# Designing a minibinder for the helical surface of CsoR

A surface that mixes hydrophobic and charged side chains sets a binder two tasks. It must cover the nonpolar patches closely, and it must compensate any polar group that loses water in the process. The site considered here, on the bacterial copper-sensing transcriptional repressor CsoR, poses both problems.

Target sequence: MTVHASHPDIIKRLKRAAGHLKSTIQMLEDEKACLDIAQQLHAVEKAITNAKRTLIHDHLDHCLEDALHADHTESDKTLSEFKEITKYL

Starting binder sequence: MNLREEILARVTNMIHRLLDQAHEQYFGRLSGRNQRGLRYLQREIRRIKRMPPRKQLEPFKRLIRETFDFLMGLPEDIKQRILDIWRGIQ

Modelled complex:
């Protein structure tokens, strides 16, 4: 089983973003200024996008390594998985 | 050429075709910044393909990451059209 060294960092970043999102929901309930809320949402969006980028990069690296080490039958499956991740770009 | 090099060549050629078709169909619709990004990626894939196959892996990994970063930064409608090209490449 391959250990993904990036996953702990992704989890940490996502947990921080979840806290920010929770705070943003509270700001809406407290009727805080729209511009302040928009800034918080923007920060959450960037954090999620960065986490997604890291996950996709890690997946692409592993798909390529798997394809390069597999026999011909398994490499076709791995290359197909490589194409499938692009749905989430 | 061994199996590893054959598979690397297959993936490298798929990326090359994507970049060239994206240029052919959408270059004029890209911002100046995105036009420069696409030309950079096209130069890099050509450079990597001229390297000995056994030396291509690490540069190609970087190129794949850069290509997907480029796609993620495109306006959504153009991004989806280029991803449609990718899904049709064999």
């Amino acid at each position: 089983m391959t250990v993904h060294a990036s996953h702990p960092d992704i989890i940490k970043r996502l947990k921080r973003a979840a806290g920010h999102l929770k705070s943003t929901i509270q700001m809406l309930e407290d009727e805080k200024a729209c511009l302040d809320i928009a800034q918080q949402l923007h920060a959450v969006e960037k954090a999620i996008t960065n986490a997604k980028r890291t996950l996709i990069h890690d997946h692409l690296d592993h798909c390529l390594e798997d394809a390069l080490h597999a026999d011909h039958t398994e490499s076709d499956k791995t290359l197909s998985e490589f194409k499938e991740i692009t749905k989430y770009l | 050429m061994n199996l590893r090099e054959e598979i690397l060549a297959r993936v490298t050629n798929m990326i090359h075709r994507l970049l060239d078709q994206a240029h052919e169909q959408y270059f004029g619709r890209l911002s100046g910044r995105n036009q420069r990004g696409l030309r950079y990626l096209q130069r890099e894939i050509r450079r990597i393909k001229r390297m000995p196959p056994r030396k291509q892996l690490e540069p190609f990994k970087r190129l794949i990451r850069e290509t997907f970063d480029f796609l993620m930064g495109l306006p959504e409608d153009i991004k989806q059209r280029i991803l449609d090209i990718w899904r049709g490449i064999q």

All structures and outcomes below are computed predictions, untested by experiment.

The site is mostly helical, with target Leu60, Leu64, Leu68, Phe82 and Leu89 lying among polar residues such as Arg53, His57, Asp61, Glu65 and Lys83. The 90-residue binder meets it with helices 1, 3 and 4. Each variant is compared with the parent sequence, meaning the best design up to that point, and every substitution is in the binder.

## R65W, F68Q and L83W

Together, R65W, F68Q and L83W are predicted to destabilize the complex. In the parent, binder Arg65 forms a salt bridge with target Asp61, while binder Phe68 and Leu83 both rest against target Thr86 and Leu89. The variant cannot be placed reliably, so lost charge pairing and disturbed packing are only possible causes.

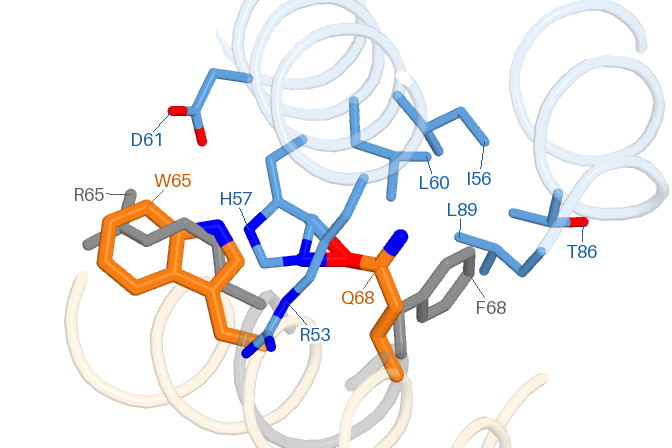
F68Q and R65W near target His57, Leu60, Asp61 and Leu89, with old side chains gray, new ones orange and target residues blue. In every panel, a dashed line is a polar contact in that particular model; the discussion ignores those that don't recur across predictions.

## R87M

R87M leaves predicted binding about the same. Binder Arg87 only grazes target Lys83, whereas methionine lies against target Lys83 and Lys87 and hydrogen-bonds to Lys83 through its backbone. The added contacts bring no clear benefit, and the parent sequence stays.

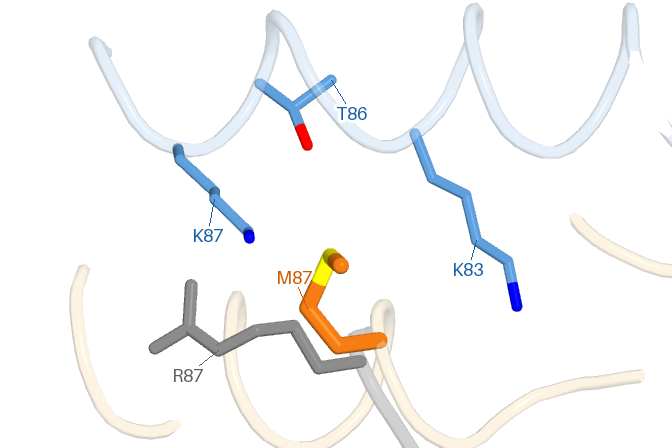
R87M beside target Lys83, Thr86 and Lys87.

## R4E, R65V and D69E

With R4E, R65V and D69E, the modelled interaction gets weaker. In the parent, binder Arg4 touches target Leu68, and binder Arg65 and Asp69 pair with target Asp61 and Arg53, respectively. Valine cannot form a salt bridge and glutamate reaches farther than aspartate, but no dependable structure shows which change matters.

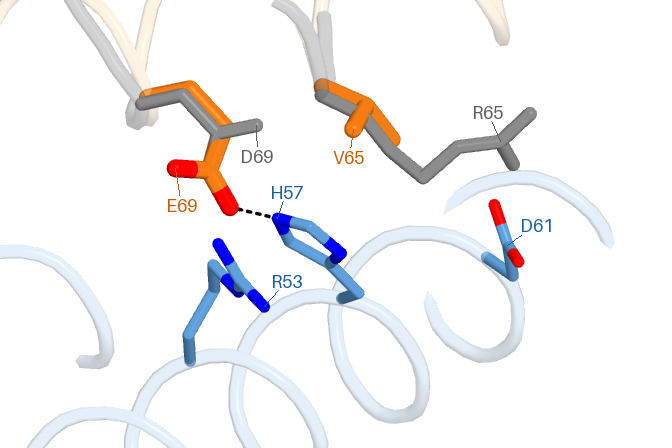
D69E and R65V with target Arg53, His57 and Asp61.

## E6R, E66M and F68V

The predicted effect of E6R, E66M and F68V is strongly positive, and all three enter the parent sequence. Binder positions 6 and 66 make no lasting target contact before or after. At position 68, phenylalanine's contacts with target Leu60, Thr86 and Leu89 give way to valine's with Ile56 and His57, and binder Arg65 gains a backbone hydrogen bond to target His57. A smaller side chain may let helix 3 settle more closely, although valine's contribution is not isolated.

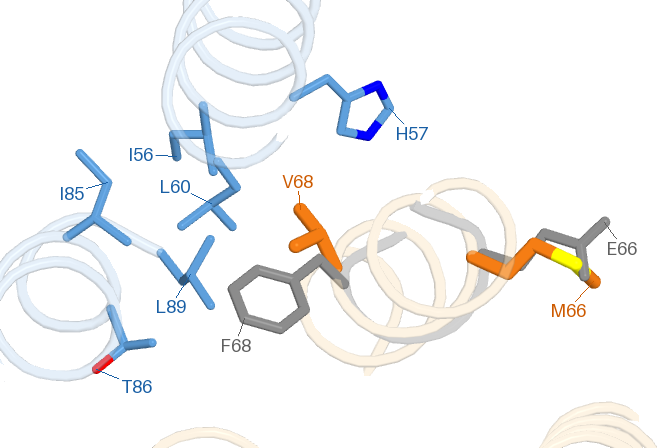
F68V and E66M, shown with target Ile56, His57, Leu60 and Leu89.

## I7M, K61I and L71K

Combining I7M, K61I and L71K is predicted to impair binding severely. In the parent, binder Ile7 sits against target Ala67 and Ser75, binder Lys61 pairs with target Glu65, and binder Leu71 covers target Leu89. No reliable arrangement emerges for the variant. Removing a salt bridge and putting charge on a hydrophobic contact could both contribute.

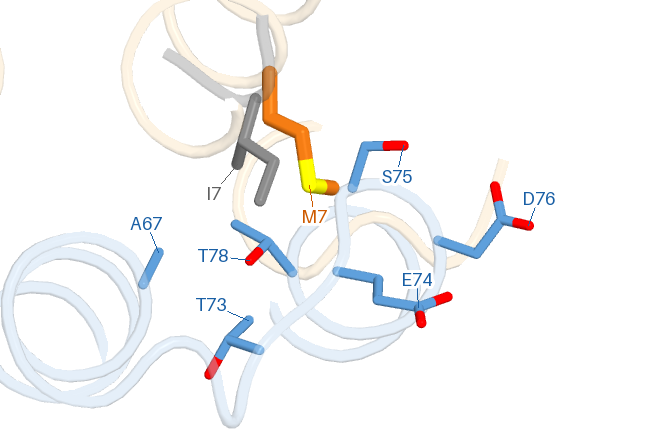
I7M overlaid on the parent's pose, near target Ala67, Ser75 and Thr78.

## R65N and D69G

R65N with D69G makes the modelled interaction much weaker. Neither new residue has the charge to keep the salt bridges to target Asp61 and Arg53, and glycine may also loosen helix 3. These are inferences, since the variant's position on the target is uncertain.

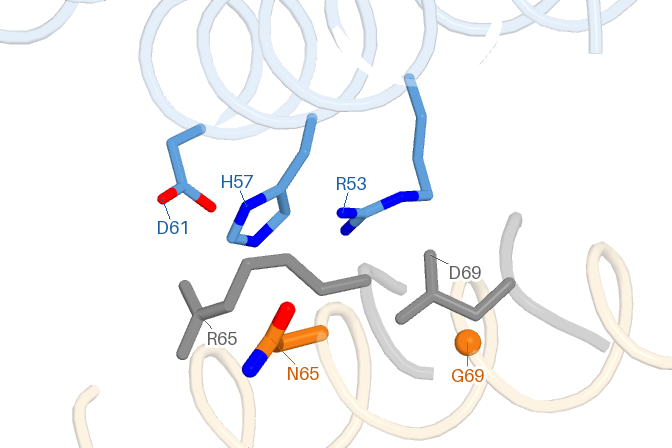
R65N and D69G alongside target Arg53, His57 and Asp61.

## L3A and V68K

The pair L3A and V68K is predicted to destabilize the complex greatly. Binder Leu3 has no persistent contact in this parent, whereas Val68 fits against target Ile56 and His57. A long, charged lysine there is the likelier cause, though the variant gives no trustworthy geometry to confirm it.

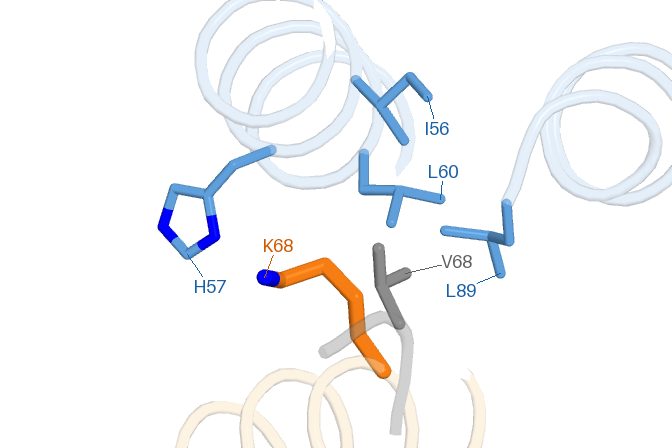
V68K among target Ile56, His57, Leu60 and Leu89.

## R10E, E58S and K79L

For R10E, E58S and K79L, the predicted effect is strongly negative. In the parent, binder Arg10 touches target Leu79, and binder Lys79 hydrogen-bonds to the backbone of target Leu89, which a leucine side chain cannot do. Removing binder Glu58 should ease repulsion from target Glu65, but any such gain appears outweighed. The new contacts cannot be assigned with confidence.

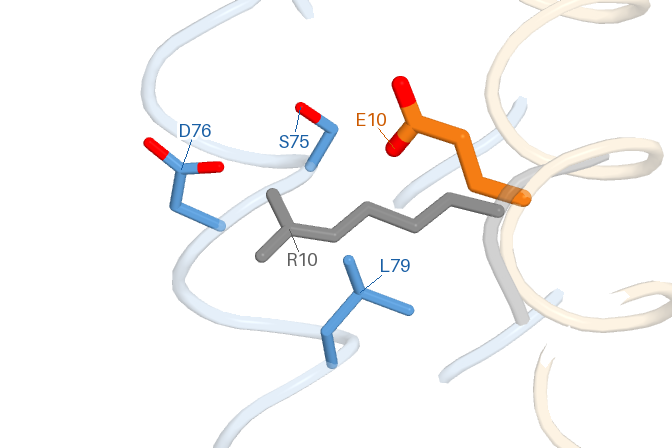
R10E near target Ser75, Asp76 and Leu79.

## K61M

K61M alone is predicted to impair binding sharply. Binder Lys61 lies against target Asp61 and forms a salt bridge with target Glu65. Methionine is similarly long and flexible but neutral, and it yields no well-defined complex. This suggests that positive charge is what suits this acidic patch.

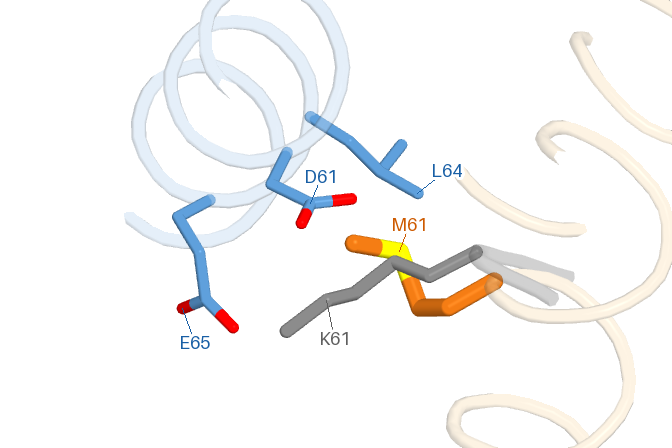
K61M beside target Asp61, Leu64 and Glu65.

## R87M on the Val68 parent

On the current parent, R87M is predicted to stabilize the complex, and it is carried forward. Binder Arg87 only brushes the target, while methionine packs against target Lys83 and makes a backbone hydrogen bond to it. Similar contacts bring no clear gain in the starting design, so the benefit seems to depend on the rest of the interface.

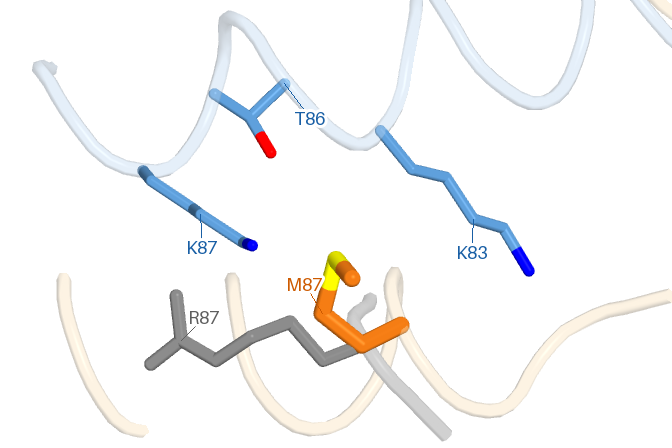
R87M with target Lys83, Thr86 and Lys87.

## R65Y and M72Q

The modelled interaction gets far weaker with R65Y and M72Q. Binder Tyr65 still touches target His57 but loses arginine's backbone hydrogen bond to it and the salt bridge to target Asp61. Binder Gln72 keeps methionine's partners, target Arg53 and Leu89, with a more polar side chain. Binder Val68 also loses target Ile56. The missing salt bridge is a plausible cause, but either substitution may contribute.

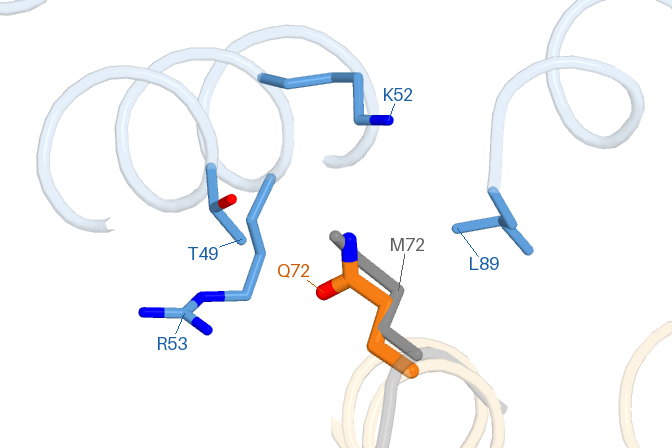
M72Q near target Thr49, Lys52, Arg53 and Leu89.

## D69L

D69L has a large negative predicted effect. Binder Asp69 forms a salt bridge with target Arg53 and a hydrogen bond with target His57. Leucine merely leans on Arg53, and binder Val68 again parts from target Ile56. Nonpolar contact appears to be a poor replacement for these polar bonds.

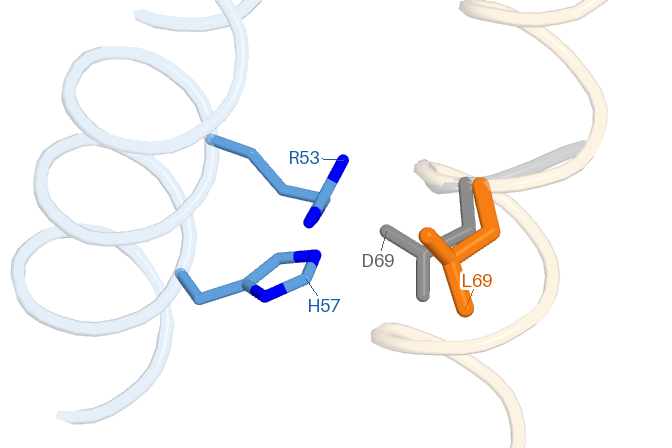
D69L beside target Arg53 and His57.

## L3T and F60R

L3T and F60R together are predicted to destabilize the complex substantially. Binder Thr3 gains a hydrogen bond to the backbone of target Ala70, which leucine hardly reaches. However, binder Arg60 loses phenylalanine's contact with target Leu64, and binder Leu57 separates from target Leu68. The disrupted hydrophobic packing may outweigh the new contacts on helix 1.

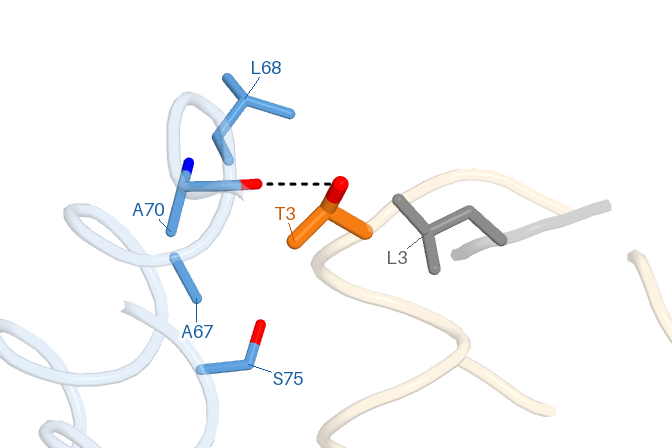
L3T near target Ala67, Ala70 and Ser75, with the parent binder overlaid on the variant's pose.

## R10M

The predicted effect of R10M is roughly neutral, and it is not retained. Binder Arg10 touches target Leu79, while methionine finds no consistent partner. That contact seems to contribute little.

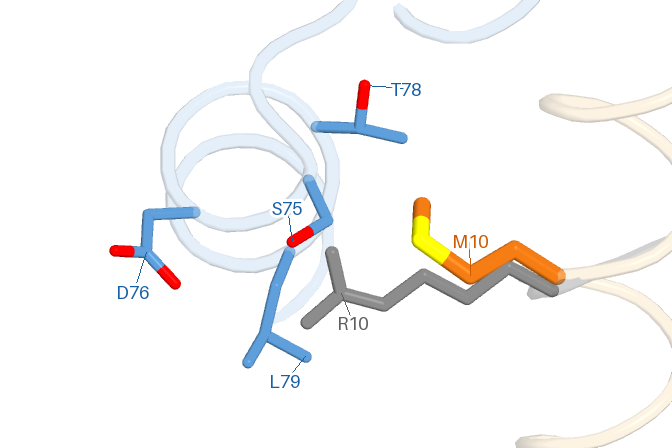
R10M with target Ser75, Asp76, Thr78 and Leu79.

## V11L

With V11L, the modelled interaction is essentially unchanged. Leucine keeps valine's contact with target Phe82 and also reaches target Thr78 and Leu79. More contact does not guarantee a better design, and the parent keeps Val11.

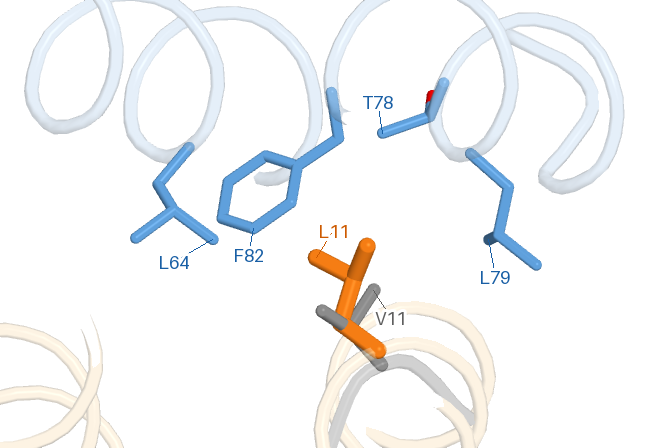
V11L among target Leu64, Thr78, Leu79 and Phe82.

## L3H and M66E

L3H with M66E is predicted to improve binding, and both join the parent sequence. Where binder Leu3 only skims the target, histidine hydrogen-bonds to target Ser75 and the backbone of target Ala70, although binder Arg4 loses its bond to the backbone of target Leu68. M66E restores the starting glutamate and still makes no steady contact. Histidine is therefore the likelier source of the gain, but it is not tested alone.

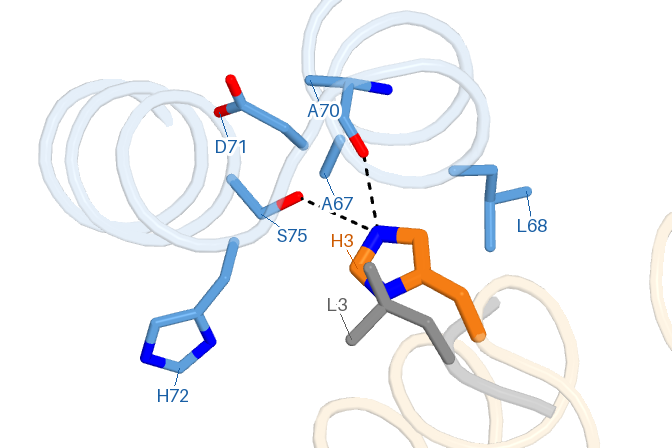
L3H near target Ala70, Asp71, His72 and Ser75.

## M72E and G88Q

The predicted effect of M72E and G88Q is negative. Binder Glu72 gains a salt bridge to target Arg53 but gives up methionine's packing against target Arg53 and Leu89. Binder Val68 trades target Ile56 for Leu89, and binder Arg65 loses its backbone hydrogen bond. Position 88 scarcely meets target Lys83 in either form. The new charge pair apparently fails to repay these losses.

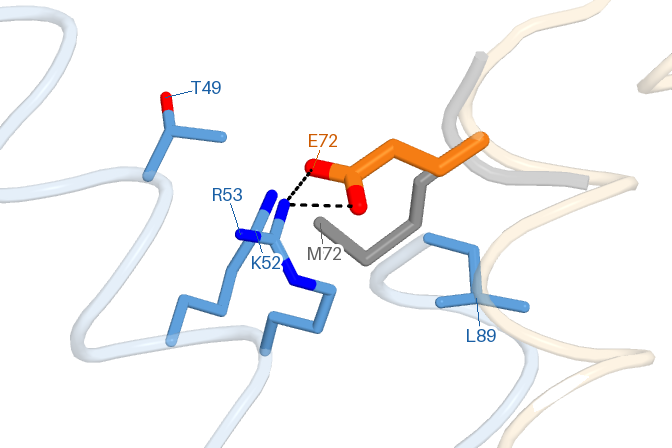
M72E beside target Lys52, Arg53 and Leu89.

## What the target wants from a binder

The best design is the L3H and M66E variant. It differs from the start by L3H, E6R, F68V and R87M, has a confidently modelled interface, and is predicted to bind far better.

Final binder sequence: MNHRERILARVTNMIHRLLDQAHEQYFGRLSGRNQRGLRYLQREIRRIKRMPPRKQLEPFKRLIRETVDFLMGLPEDIKQRILDIWMGIQ

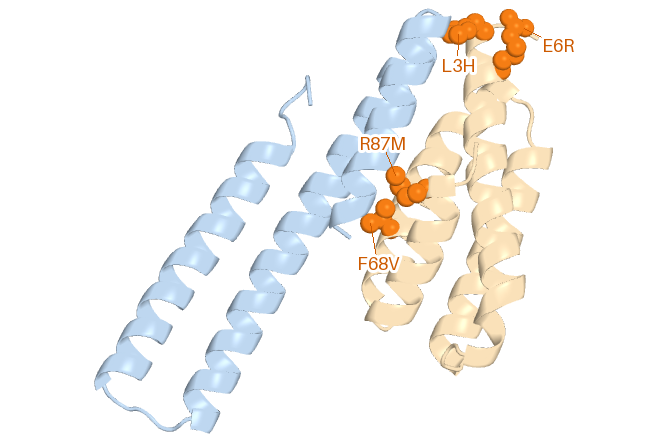
The whole final complex, with the target pale blue, the binder pale orange and side chains that differ from the start as orange spheres.

The predictions favor complementary charges along helix 3: binder Lys61 for target Glu65, binder Arg65 for target Asp61, and binder Asp69 for target Arg53 and His57. Single substitutions support Lys61 and Asp69, while the case for Arg65 rests on combined changes.

Around these pairs, they favor nonpolar packing, with binder Phe60 on target Leu64, a compact Val68 on target Ile56 and His57, and binder Leu71 and Met72 on target Leu89. These preferences also come from combined substitutions. Binder Leu57, Ile64 and Trp86 cover further hydrophobic surface but are never varied.

At the edges, the models favor methionine at binder position 87 in the Val68 background and probably a hydrogen-bonding histidine at position 3, while positions 10 and 11 tolerate some change. They argue against neutralizing the helix 3 salt bridges or placing polar and charged side chains at the nonpolar contacts, even when a new salt bridge results.